Scientist: The target is a bacterial DUF4258 domain-containing protein: MGPMSPQKEQNVIDIIRSCVSRKSIFWTYHVSMRMAERFVPRQIIFASLDTYEIIESYPDDKYLPSYLIRAEHEEVVFHILFALDRDNDAVRIITTYTPSSEKWEADGRTRRKS

The starting minibinder is: QKFLSQREKNEKNYKEMKEILKEHGIDIEEILEKEEIEYMRILWWFFSYLENEGSVSDKIIKEIVSELKKLQ

A model of the two together, with the target as the first chain:
């Protein structure tokens, strides 16, 4: 699908920010496993809240709608894939990672051409 | 029987998903190392289905496997 309307996008990002600020987060098994070993500690998810920007949207994903968020903390860019669980007034973090320069433009907003 | 903690349920479901995909020629550990969201959106769908339904039908498994193989 193409990009959402600006108003719908702002509504989604406000909901995601609200869930995160209230700690209404389900950390998926994959994310939990990786965060024990890795590179984006849970605290940075909260600390970067004001920088959240939707860069890709998957409103028709099979289980829950999901959104790829670009976040920044201390000038380091990272991505968070959120699923929005409206029924439980929560977000689920599917994965998070540092965007590779092979796949993403330097600002982490646009996918590179192969 | 015993009631499983959420962590134990997650570990059981992860192992089940890994075994099912292995039977279809898909190594989940190799996929997870790629850190590609297209794979993660599909694996998250599979994992969520197991978590909420307790099992996954052969029809859904075939659809999941087909989607994962398209990316490889």

Colleague: All the structures and binding outcomes here are computed, not measured.

Scientist: Binder N52 hydrogen-bonds to target Y63 and rests against it. N52I: keep or toss, by predicted binding?

Colleague: Either; predicted binding is about the same, so N52 stays. Isoleucine touches target Y63 and R92, while binder E53 takes over hydrogen bonding to Y63, which may offset the lost bond.

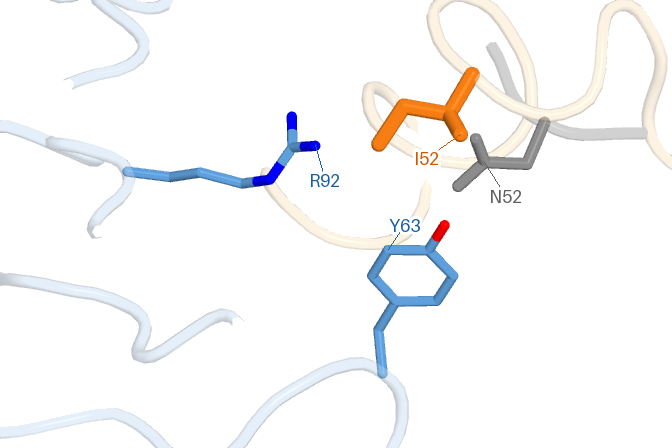
N52I beside target Y63 and R92, with the old side chain gray, the new one orange and target residues blue. These views use one predicted model apiece and draw its polar contacts as dashes; some don't hold up in repeat predictions, and the text doesn't count them.

Scientist: Binder E11 lies against target Y29, and binder E63 forms a salt bridge with target K62. Does E11I/E63V lose or gain affinity relative to the running best?

Colleague: It loses predicted affinity and is dropped. I11 still meets target Y29, but V63 has no lasting contact. Losing the salt bridge may be the cost, though the swaps aren't separated.

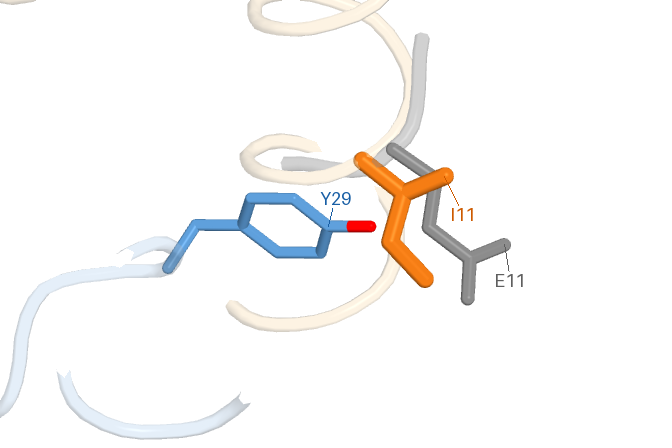
E11I beside target Y29.

Scientist: Binder W45 leans on target K62, and binder S48 on target Y63. Up, down or flat: how does W45D/S48V affect binding?

Colleague: Far down, in the prediction. The binder shifts, D45 only grazes target K62 and Y63, and V48 holds no steady contact. Removing a large ring and placing an acid near target D61 could both hurt, as could the valine.

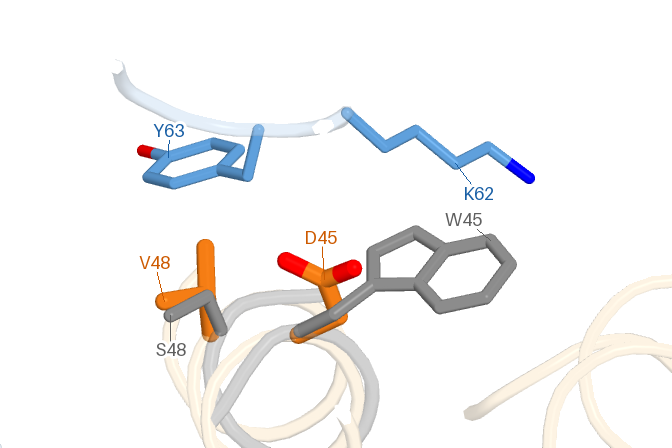
W45D/S48V beside target K62 and Y63.

Scientist: Binder I37, at the start of helix 3, sits against target Y58, L68 and Y97, and binder W45 against target K62. Is I37P/W45R a better binder than the running best?

Colleague: Yes, it's predicted to be better and becomes the running best. P37 touches target L68 and Y97. R45 lies along target K62 and Y63, despite sharing the lysine's charge, and binder E35 gains contacts with target H30 and R34. Proline often suits a helix's first turn, but neither swap can claim the credit alone.

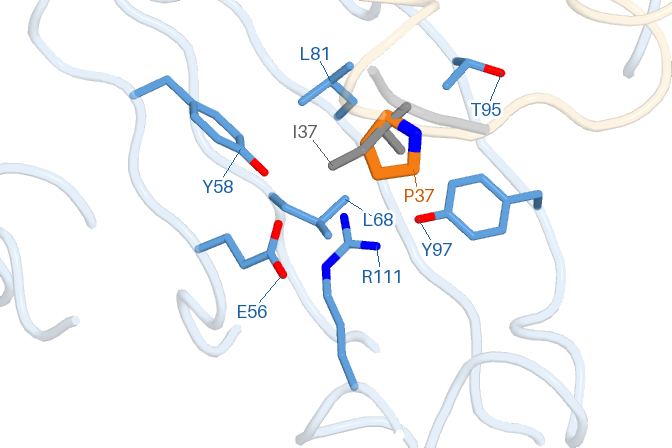
I37P among target Y58, L68, L81 and Y97.

Scientist: Binder E11 now just brushes target Y29, while binder R45 meets target K62 and Y63. Tell me whether E11A/R45N gains or loses affinity.

Colleague: It loses modelled affinity, so R45 and E11 stay. A11 remains marginal, and N45 touches target Y63 and hydrogen-bonds to its backbone. Asparagine no longer reaches target K62, so arginine's length may matter, although two residues change here.

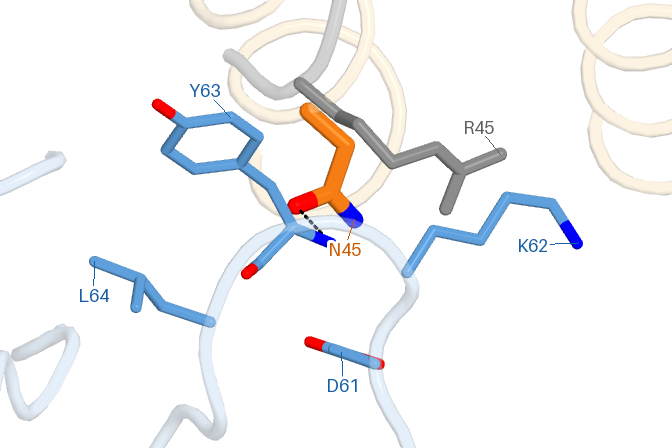
R45N near target D61, K62, Y63 and L64.

Scientist: Binder Y14 touches target Y29 and hydrogen-bonds to target H30; binder P37 rests on target L68 and Y97. Y14L/P37Y: keep or toss?

Colleague: Toss; predicted binding is far worse. This candidate has no reliable bound arrangement, so there are no contacts to read. Leucine cannot make that hydrogen bond, and tyrosine might crowd the proline's site.

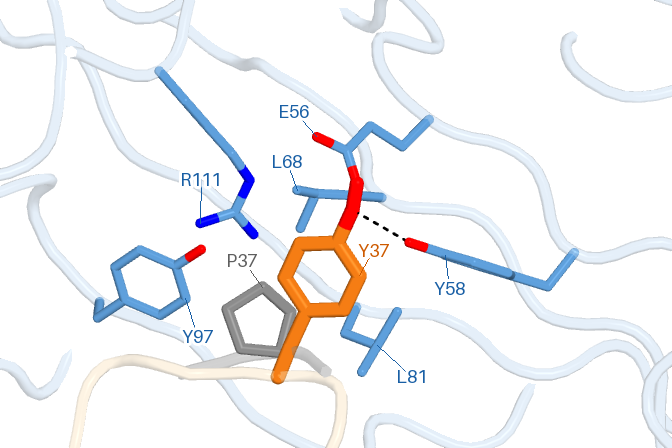
P37Y with target Y58, L68, L81 and Y97.

Scientist: Back to binder E11, which hardly reaches target Y29. Does E11L alone gain or lose affinity?

Colleague: Neither, by the prediction, and E11 stays. Leucine also only skims target Y29, suggesting that this position contributes little and that the partner swaps caused the losses seen with E11I and E11A.

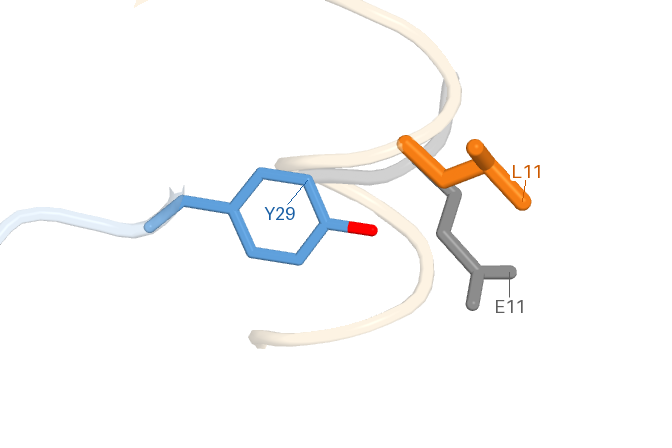
E11L beside target Y29.

Scientist: Binder W44 covers target Y63, L64, A83, R92 and I94. Is binding up, down or flat with W44D?

Colleague: Up, as computed, making this the running best. D44 forms a salt bridge with target R92 and still touches I94. Binder R45 also pairs with target D61, and binder E51 reaches target F26. Matching the target arginine's charge seems worth more than the ring's broad coverage.

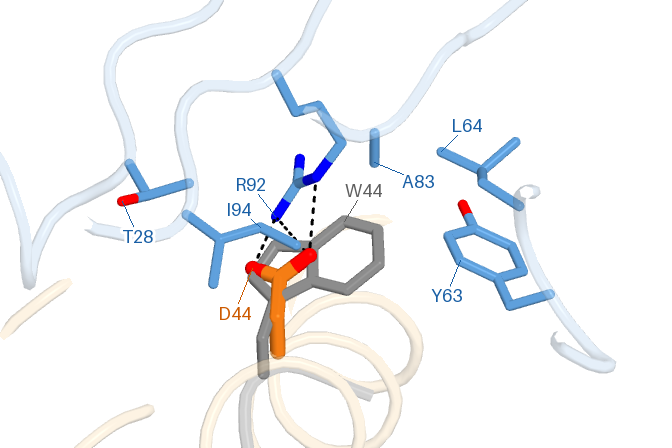
W44D among target Y63, L64, A83, R92 and I94.

Scientist: Binder E38 makes a salt bridge with target R111. Is the E38D version a better binder?

Colleague: Yes, it's expected to bind better and is carried forward. D38 keeps that bridge, though it sits near the like-charged target E56, and binder R41 gains contact with target L81. Other contacts disappear, so the interface offers no clear explanation.

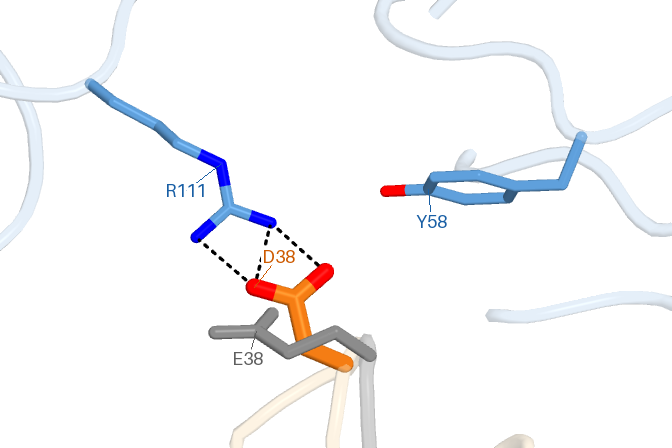
E38D beside target Y58 and R111.

Scientist: Binder N10 touches target Y29. Binder E35, in a loop, bridges to target R34 and R38, hydrogen-bonds to T95 and rests on Y97. Tell me whether N10A/E35Q gains or loses affinity.

Colleague: It loses predicted affinity and is set aside. A10 still meets target Y29, but Q35 retains only target Y97. Removing the charge facing two arginines is a plausible cause, though N10A may contribute.

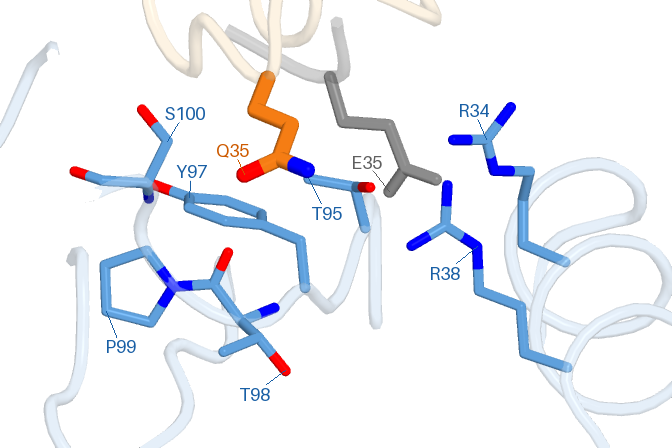
E35Q near target R34, R38, T95 and Y97.

Scientist: Binder R45 lies against target Y63 and the positively charged K62. R45E: keep or toss?

Colleague: Toss; computed binding falls sharply, and the binder can't be placed with confidence. An acid looks like a natural partner for target K62, but target D61 is next door and may repel it. That would also fit the candidate containing W45D.

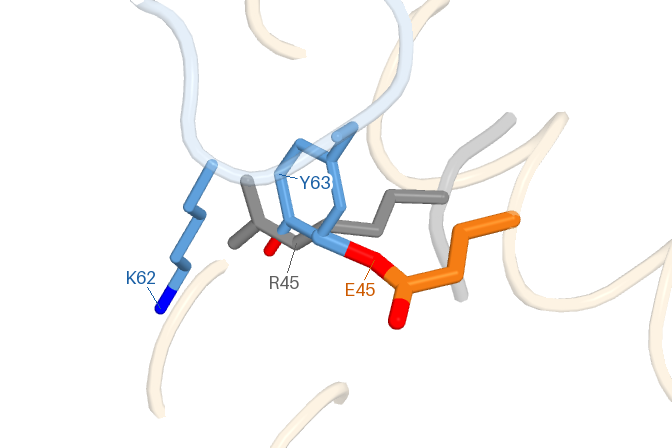
R45E with target K62 and Y63.

Scientist: Binder D38 pairs with target R111 near E56. Binder R41 bridges to target D61 and touches Y58 and L81. Does D38E/R41I lose or gain affinity against the running best?

Colleague: It gains predicted affinity and takes over as the running best. E38 rests on target Y58, I41 fits against target Y58, S66 and L81, and binder E36 picks up target R111. With E38 restored, only R41I separates this candidate from the earlier W44D design, so nonpolar packing here probably outweighs the lost bridge to target D61.

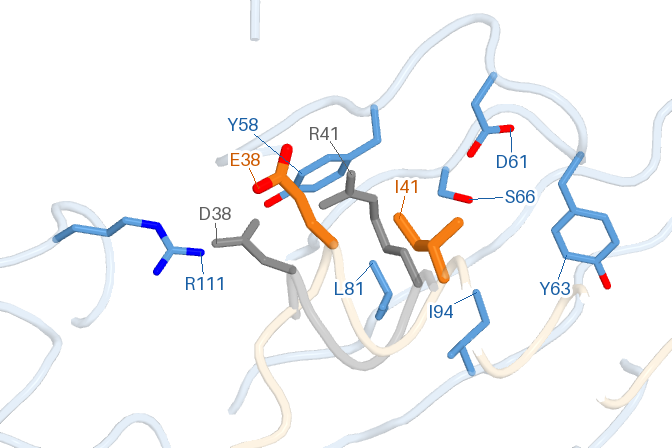
D38E/R41I among target Y58, D61, S66, L81 and R111.

Scientist: Binder E36, in the loop, now pairs with both target K103 and R111. Up, down or flat for E36D?

Colleague: Predicted binding goes down, so E36 stays. D36 holds target R111 but loses K103. The charge is unchanged, so the shorter side chain probably cannot reach both.

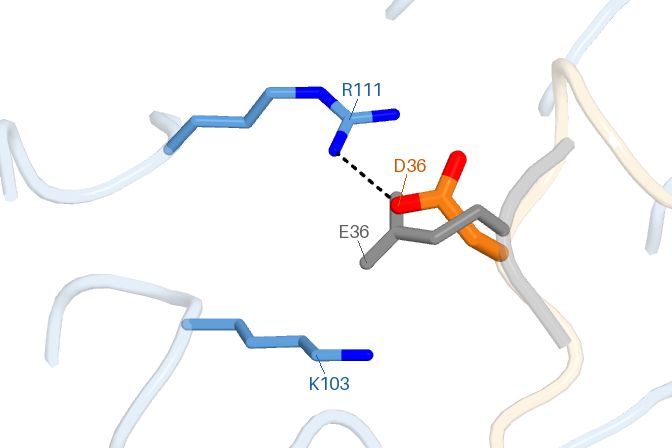
E36D beside target K103 and R111.

Scientist: Binder P37 nestles against target Y58, L68 and L81. Binder D44 bridges to target R92, hydrogen-bonds to Y63 and touches I94. Is P37I/D44Y a better binder?

Colleague: No, it's predicted to be much poorer, with no trustworthy model of the complex. Tyrosine removes the charge facing target R92, and isoleucine may alter the start of the helix, but their effects can't be separated.

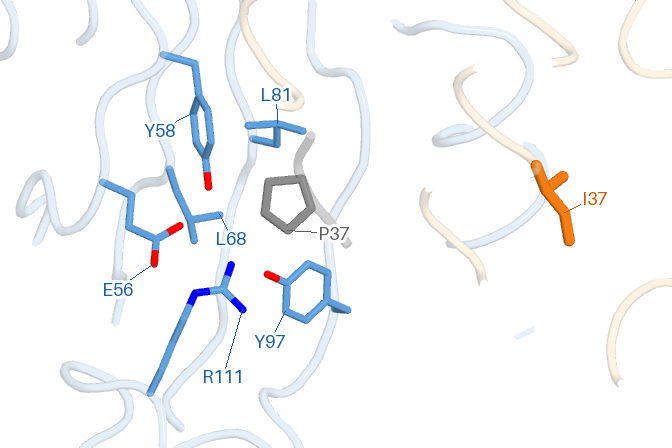
P37I laid onto the earlier design's pose, near target Y58, L68, L81 and Y97.

Scientist: Binder N10, in helix 1, sits against target Y29. Tell me whether N10L gains or loses affinity.

Colleague: It loses modelled affinity, so N10 stays. Leucine touches both target F26 and Y29, but binder E35 loses its hydrogen bond to target H30, and binder F47 leaves target Y29. Other contacts appear, so the cause is unclear.

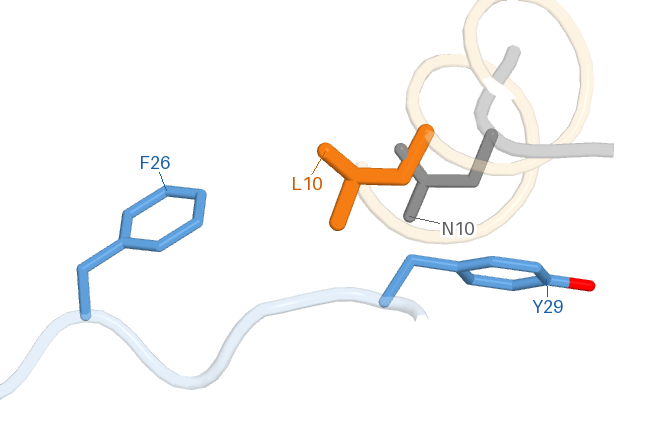
N10L beside target F26 and Y29.

Scientist: Binder E35 hydrogen-bonds to target H30 and T95, bridges to R38 and touches Y97. E35Y: keep or toss?

Colleague: Toss; predicted binding worsens greatly. Tyrosine touches target R34, R38 and Y97 and hydrogen-bonds to both arginines, but the salt bridge and the bonds to target H30 and T95 are gone. As with the E35Q candidate, a neutral side chain seems a poor substitute for the acid.

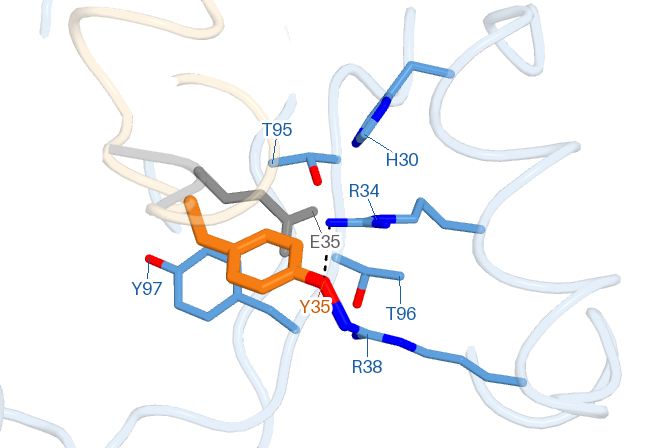
E35Y among target H30, R34, R38, T95 and Y97.

Scientist: Which design is best overall?

Colleague: The one carrying I37P/R41I/W44D/W45R. It is predicted to bind far better than the start, with a confidently modelled interface. Its sequence is: QKFLSQREKNEKNYKEMKEILKEHGIDIEEILEKEEPEYMIILDRFFSYLENEGSVSDKIIKEIVSELKKLQ

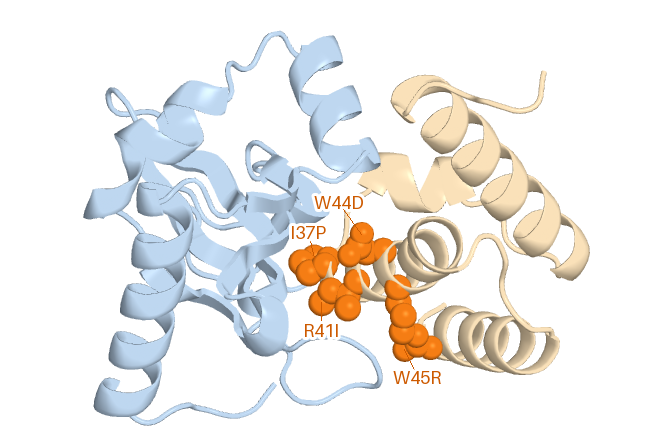
The final complex, with the target pale blue, the binder pale orange and side chains that differ from the start as orange spheres.

Scientist: What does this target want from a binder?

Colleague: The predictions favor an interface carried by binder helix 3 and the loop before it, with acids facing the target's basic residues. Binder E35 meets target R38, binder E36 spans target K103 and R111, and binder D44 pairs with target R92. They also favor compact nonpolar residues, binder P37 and I41, on the patch formed by target Y58, L68 and L81, and arginine at binder position 45, along target K62 and Y63. Binder N10 and Y14 are best left against target Y29, while binder positions 11 and 52 each tolerate a nonpolar swap without benefit.

The predictions argue against neutralizing binder E35, shortening E36, or placing an acid at position 45 or leucine at 10. Bulky rings at binder positions 37 and 44 also look unfavorable, though that evidence comes partly from paired swaps.